User: The target is ribonuclease VapC: MIILDTNVLSELLRPAPEPRVEQWLSAQDGLNVYLTSISEAELRYGLAIMGNGKRRAALVDAVDSILREDLAGRILPFDSAAAQSYAAISAARRSAGRPIAQADCQIASIAHTRGASVATRNTPDFEGCEIDLINPWTTA
The starting binder is a nanobody: QLQLVESGGGLVQAGGSLRLSCTASGSIMVMGWFRQGPGKEREFVAVIRRSGGRPYYVDSVKGRFTISRDNAKNTLYLQMNSLKSEDTAVYYCAALALVPDHPDYWGKGTRVTVSS

Modelled complex:
């Protein structure tokens, strides 16, 4: 199970993604690739702040189809089990003097609860969260 | 960078048909067609995903236009049937960014003229 961080998701949603990131994704079993509701919220927010118009309406429909059809059942929630991991991870990072941003901590907590790896461009942001990290920009 | 080249435009009588093509220099997740009529703003026509699924159309072309793509050839198509004079426009192929901080890529356009 591999969870895509928001920065990997954002790269894959560009018109022509970085070839090594796209090649890395193509080498994965699609059934092992997951998103979080955290990343879904950030994507949908980005669309919502666009100016109104026919382009935005078309993009909203395309994104909704991707999330509901192509990733059906593979968008993981921040649930009660993840909240327990969140408290432990956030407290440990605070105690180490290296606080973690809320969105990153939520993604790390979902991954920790599920025994999943996180694919991210910025592996230092997730250091010390007791999760396996993959950087698609450097592993392809 | 990513290049988009449209073809297939021309002069056609009302009620006729045309098929537009757009060849991309690379694989694109979301592609679409837009058009700009004389003295009008560019408007959305249709969009389709690389993975397939249900295309999305502006209401004025539903049932008359069909968008499709051949991913092996990186080529997007627009089959235009039952053409009307109001379909007269320059038609643009687009590679759409699904994130707000990245620009879309556009072709140069292909002209479609529907005569009455």
């Amino acid at each position: 199970m591999i969870i895509l961080d928001t920065n990997v998701l954002s790269e894959l949603l560009r018109p022509a993604p970085e070839p090594r990131v796209e090649q890395w994704l193509s080498a994965q079993d699609g059934l092992n690739v997951y998103l979080t509701s955290i990343s879904e919220a950030e994507l949908r927010y980005g669309l919502a702040i666009m100016g109104n118009g026919k382009r935005r309406a078309a993009l909203v429909d395309a994104v909704d189809s991707i999330l509901r059809e192509d990733l059906a059942g593979r968008i993981l929630p921040f649930d009660s089990a993840a909240a327990q991991s969140y408290a432990a991870i956030s407290a440990a990072r605070r105690s180490a003097g290296r606080p973690i941003a809320q969105a990153d901590c939520q993604i790390a907590s979902i991954a920790h609860t599920r025994g999943a790896s996180v694919a991210t461009r910025n592996t230092p942001d997730f250091e010390g969260c007791e999760i396996d990290l993959i950087n698609p920009w450097t592993t392809a | 960078q990513l290049q988009l080249v449209e073809s297939g435009g021309g002069l056609v009588q009302a009620g006729g048909s045309l098929r537009l093509s757009c060849t991309a220099s690379g694989s694109i997740m979301v592609m679409g067609w837009f058009r700009q009529g004389p003295g009008k703003e560019r408007e959305f026509v249709a969009v389709i995903r690389r993975s397939g699924g249900r295309p999305y159309y502006v209401d004025s072309v539903k049932g008359r236009f069909t968008i499709s793509r051949d991913n092996a050839k990186n080529t997007l198509y627009l089959q235009m049937n039952s053409l009307k004079s109001e379909d007269t426009a320059v038609y643009y192929c687009a590679a759409l960014a699904l994130v707000p901080d990245h620009p879309d890529y556009w072709g140069k356009g292909t002209r479609v003229t529907v005569s009455s």
Where do they meet?

Expert: The nanobody covers a target loop around R14 and P15 and a helical surface running from K54 to D70. Target L13, L59, V63 and I66 form a hydrophobic patch, bordered by basic R14 and R55 and acidic D61, E69 and D70. Numbering is sequential along each chain, with no antibody scheme. Every structure and effect on binding described here is computed rather than measured.

User: Would the L98V mutant outcompete the starting nanobody for the target?

Expert: No, it is predicted to lose. Binder L98, in CDR3, lies against target L13, L59 and V63, and its backbone hydrogen-bonds to that of L13. The mutant has no reliable modelled pose, but valine is shorter and plausibly cannot reach as far into the patch. The starting design remains the running best.

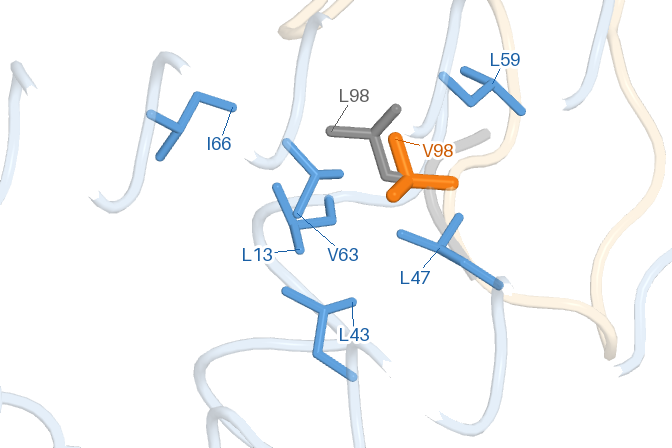
Binder L98V near target L13, L59 and V63, with the old side chain gray, the new one orange and target residues blue. Only one of the repeated predictions is pictured each time, with dashes for its possible hydrogen bonds; only those that persist from model to model count as bonds in the text.

User: Is this binder improved by Y56N?

Expert: It appears not; predicted binding is about the same. Binder Y56, just past CDR2, rests on target A58 and D61. Asparagine gives up A58 and adds a hydrogen bond to D61, while binder R49 loses its bond to the backbone of target S65. The gains and losses may cancel, and Y56 stays.

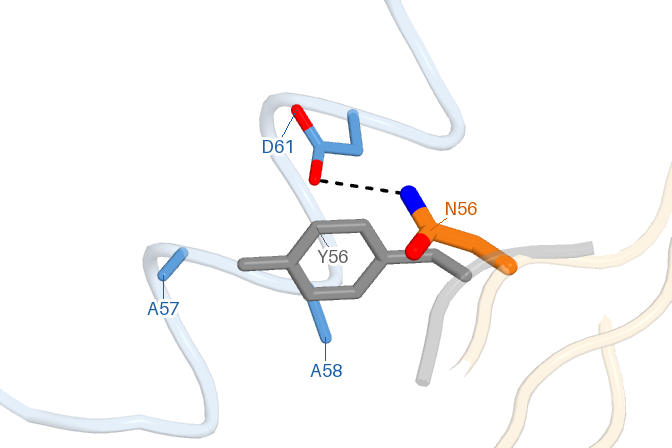
Binder Y56N beside target A57, A58 and D61.

User: How does binding shift, if at all, with R49T?

Expert: It shifts sharply upward in the prediction. Binder R49, in CDR2, forms salt bridges with target E69 and D70, hydrogen-bonds to S65 and touches I66. Threonine gives up those polar links and sits against A62 and I66. Elsewhere, binder L2 reaches target P15, binder M29 reaches I66, and the backbone of binder A97 bonds to R55. The smaller residue probably lets the nanobody settle more snugly, outweighing the lost salt bridges. This mutant becomes the running best.

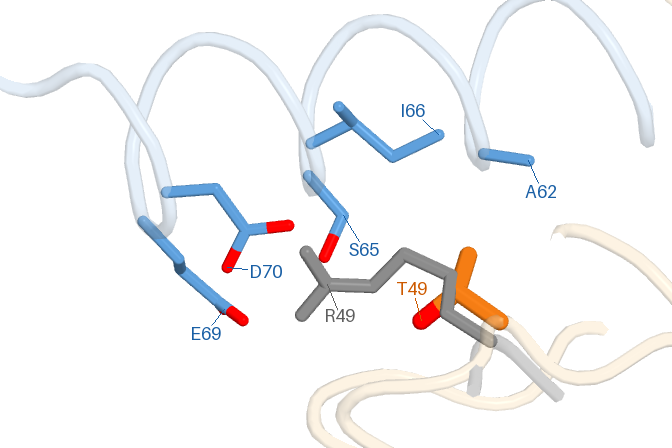
Binder R49T with target A62, S65, I66, E69 and D70.

User: Is I28P a gain-of-affinity swap?

Expert: Yes, predicted affinity improves. In CDR1, binder I28 only grazes target P15, whereas proline packs against it. Binder R54 also gains a salt bridge to target E69, though binder L2 leaves A16. Proline may both fit the neighbouring ring and stiffen its own loop. I28P is carried forward.

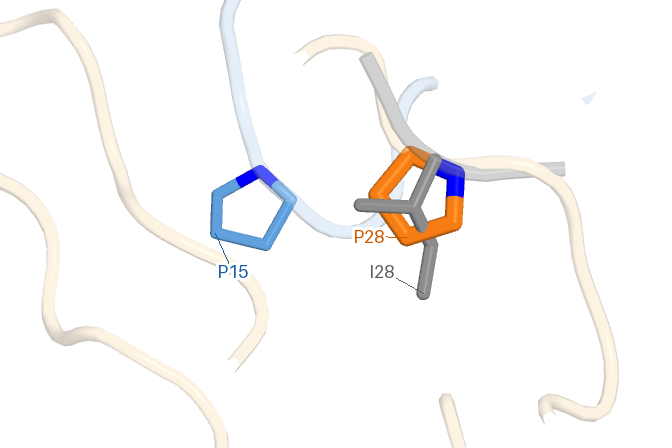
Binder I28P next to target P15.

User: Would H102Y outcompete the running best?

Expert: Plausibly not; the models look evenly matched. Binder H102, in CDR3, touches target R14 and hydrogen-bonds to it. Tyrosine covers both R14 and P15 but lacks that bond, and the bridge from binder R54 to target E69 disappears. The extra packing seems only to offset the polar losses, so the swap is set aside.

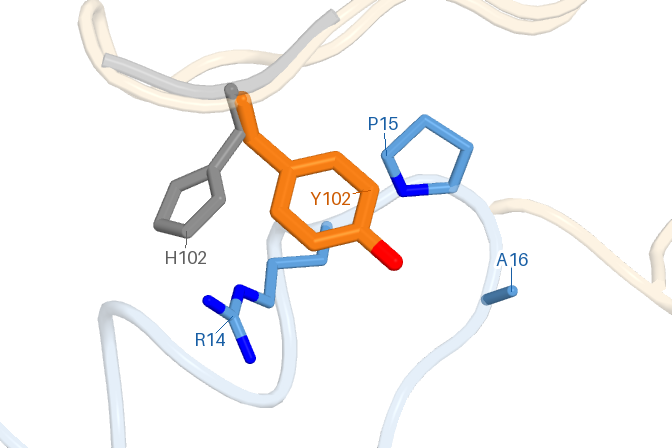
Binder H102Y alongside target R14, P15 and A16.

User: Is the binder improved by L96D?

Expert: It appears not; predicted binding worsens greatly. Binder L96, in CDR3, contacts target L59, and the aspartate mutant cannot be placed with confidence. Burying a charge against leucine is probably too costly, even with target R55 nearby. L96 is kept.

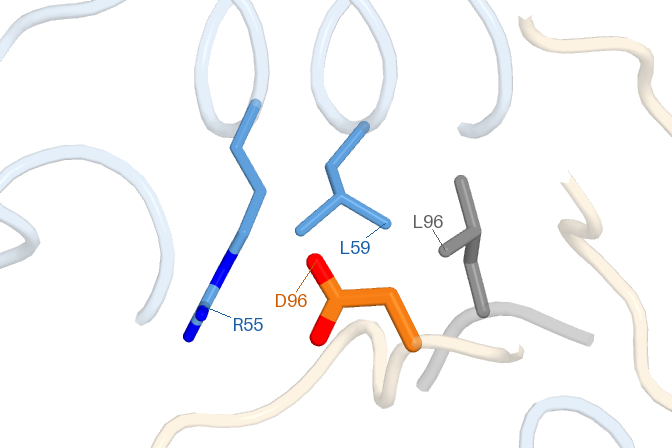
Binder L96D near target R55 and L59.

User: How does binding shift with M29E and H102G together?

Expert: It is predicted to shift upward. Binder E29 keeps methionine's contact with target I66, despite lying near the like charge of D70. G102 gives up histidine's side-chain contacts with target R14 and bonds to it through the backbone instead. R14 also gains a salt bridge from binder D101 and packing from V99, while binder A95 reaches target P15. In exchange, binder V30, R50 and A97 lose their links to target A62, E22 and R55, respectively.

Glycine may let CDR3 close around R14, but neither swap can be credited alone. Both enter the running best.

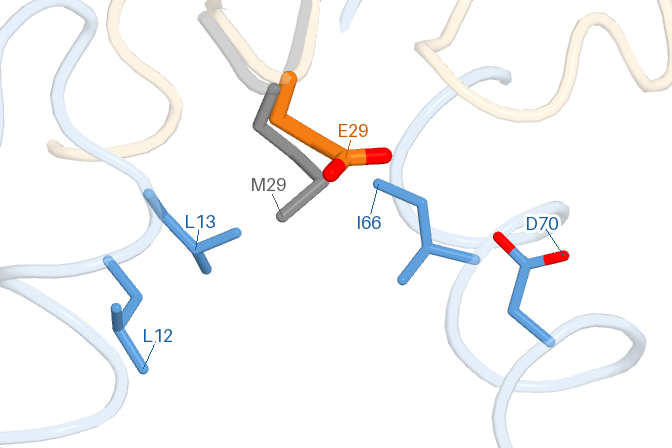
Binder M29E with target L12, L13, I66 and D70.

User: Is E29N a gain-of-affinity swap?

Expert: No, it reduces predicted affinity. Glutamate packs against target I66, whereas asparagine merely brushes L12, L13 and I66, although binder V30 regains target A62. Since both methionine and glutamate reach I66, length may matter more here than relieving repulsion from D70. E29 stays.

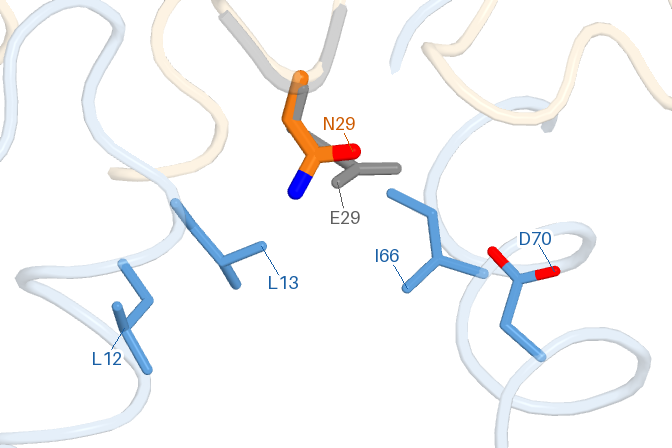
Binder E29N with target L12, L13, I66 and D70.

User: Would L96D, made in the current background, outcompete the running best?

Expert: No, it is expected to lose heavily again. Leucine still contacts target L59, and the mutant again has no dependable pose. The added contacts around target R14 apparently cannot compensate for a charge here, so L96 remains.

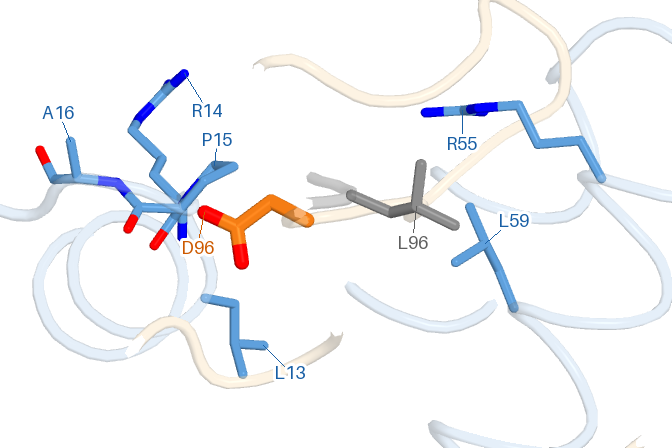
Binder L96D, laid onto the earlier design's pose, near target L13, P15, R55 and L59.

User: Is the binder improved by R54H?

Expert: It appears not; computed binding hardly changes. Binder R54, in CDR2, has a salt bridge to target D61, while histidine only skims D61, S65 and E69. The hydrogen bond from binder S51 to target D70 also goes. These polar links may be worth little because water competes for them. The running best keeps R54.

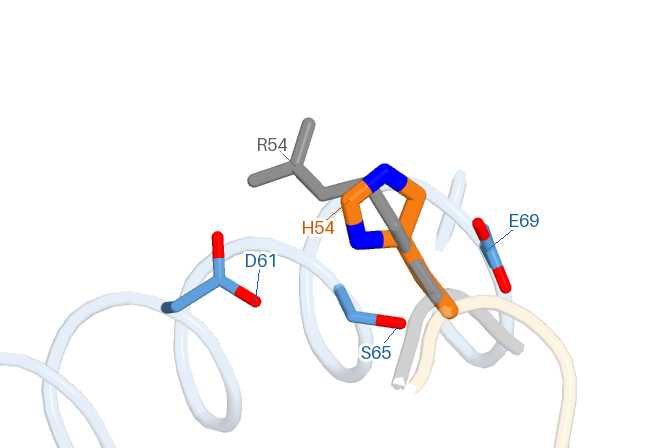
Binder R54H beside target D61, S65 and E69.

User: Can you tell me how binding shifts with D101Y?

Expert: It shifts downward in the prediction. Binder D101, in CDR3, pairs with target R14, but tyrosine finds no lasting partner, and binder V99 loses R14 too. This salt bridge may help hold the loop against the arginine. D101 is retained.

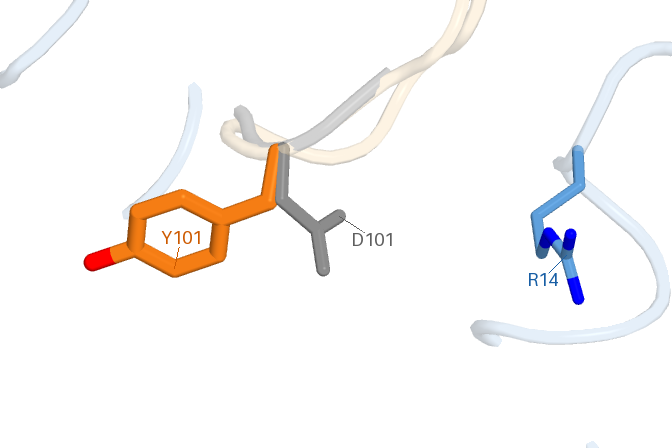
Binder D101Y next to target R14.

User: Is V99I a gain-of-affinity swap?

Expert: No, modelled affinity falls. Both side chains touch target S10 and R14, but with isoleucine, R14 loses its salt bridge to binder D101 and its hydrogen bond to the G102 backbone. One extra carbon seems enough to disturb the neighbours in CDR3. V99 stays.

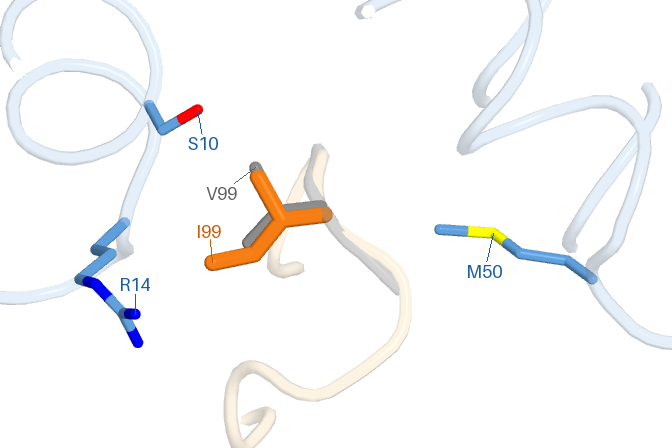
Binder V99I among target S10, R14 and M50.

User: Would a mutant with Y56F and L96T outcompete the running best?

Expert: No, it is predicted to lose by a wide margin. Binder Y56 lies along target A57, A58 and D61, and L96 meets L59; the mutant's placement is too uncertain to give new contacts. Phenylalanine removes just a hydroxyl, whereas threonine makes position 96 smaller and more polar. Given the earlier swaps at both positions, L96T is the likelier cause, though it is not isolated. Neither is kept.

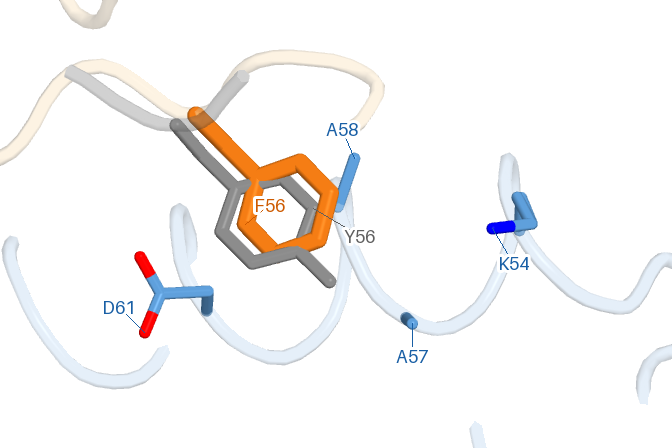
Binder Y56F near target K54, A57, A58 and D61.

User: Is the binder improved by V30M?

Expert: It appears not; predicted binding is far worse. Binder V30, in CDR1, is in faint contact with target L59 and A62, while methionine packs against both and A58. Those added contacts do not explain the loss, though crowding against the helix is possible. V30 remains.

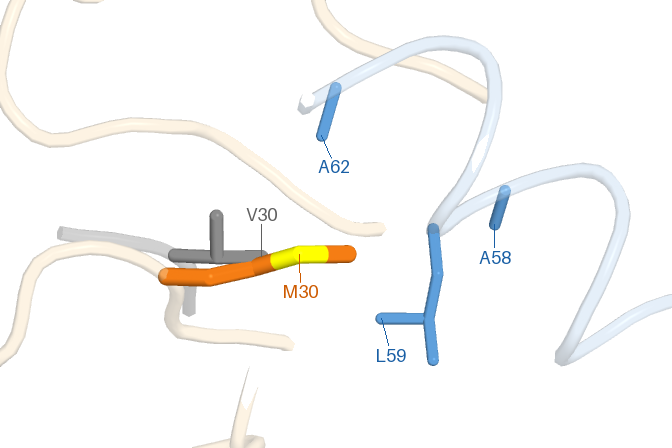
Binder V30M facing target A58, L59 and A62.

User: How does binding shift, if at all, with S51N and L96Q?

Expert: It is predicted to drop steeply. Binder S51, in CDR2, hydrogen-bonds to target D70, and L96 rests on L59; no trustworthy pose emerges for the mutant. The S51 bond disappears in R54H without evident cost, which points toward the polar glutamine at 96, although S51N may contribute. Both swaps are dropped.

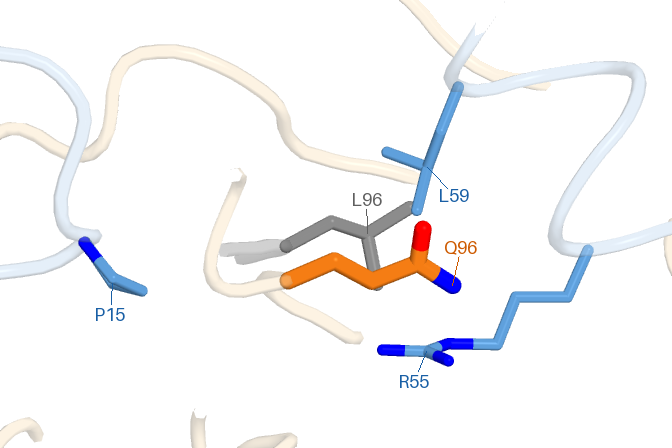
Binder L96Q near target P15, R55 and L59.

User: Which design is best overall?

Expert: It carries I28P, M29E, R49T and H102G, has a confidently modelled interface, and is predicted to bind far better than the start. Its sequence is: QLQLVESGGGLVQAGGSLRLSCTASGSPEVMGWFRQGPGKEREFVAVITRSGGRPYYVDSVKGRFTISRDNAKNTLYLQMNSLKSEDTAVYYCAALALVPDGPDYWGKGTRVTVSS

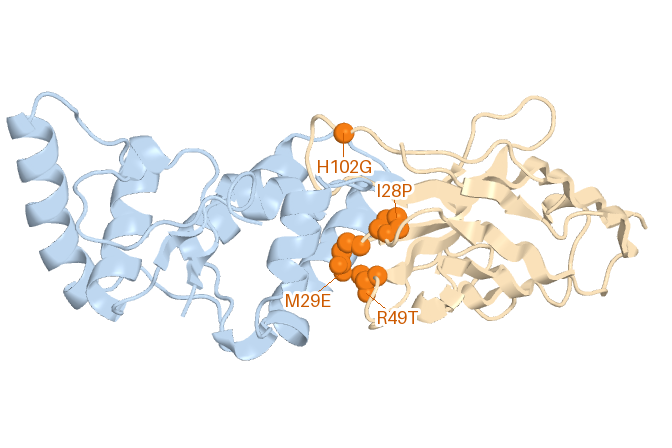
The final complex, with the target pale blue, the binder pale orange and side chains that differ from the start as orange spheres.

User: What does this target want from a binder?

Expert: The predictions favor leucines at binder positions 96 and 98, covering target L13, L59 and V63. Beside them, they prefer compact threonine over arginine at 49, against target A62 and I66, and a side chain at 29 long enough to reach I66. On the target loop, they favor binder P28 against P15, and V99, acidic D101 and the G102 backbone around R14, though glycine's benefit is seen only together with M29E. Binder positions 54 and 56 look more forgiving.

The predictions disfavor charged or polar residues at 96, shorter ones at 98 or 29, extra bulk at 30 or 99, and loss of the acid at 101. Close fit appears to matter more than accumulating contacts, so each swap is best judged by what happens to its neighbours as well.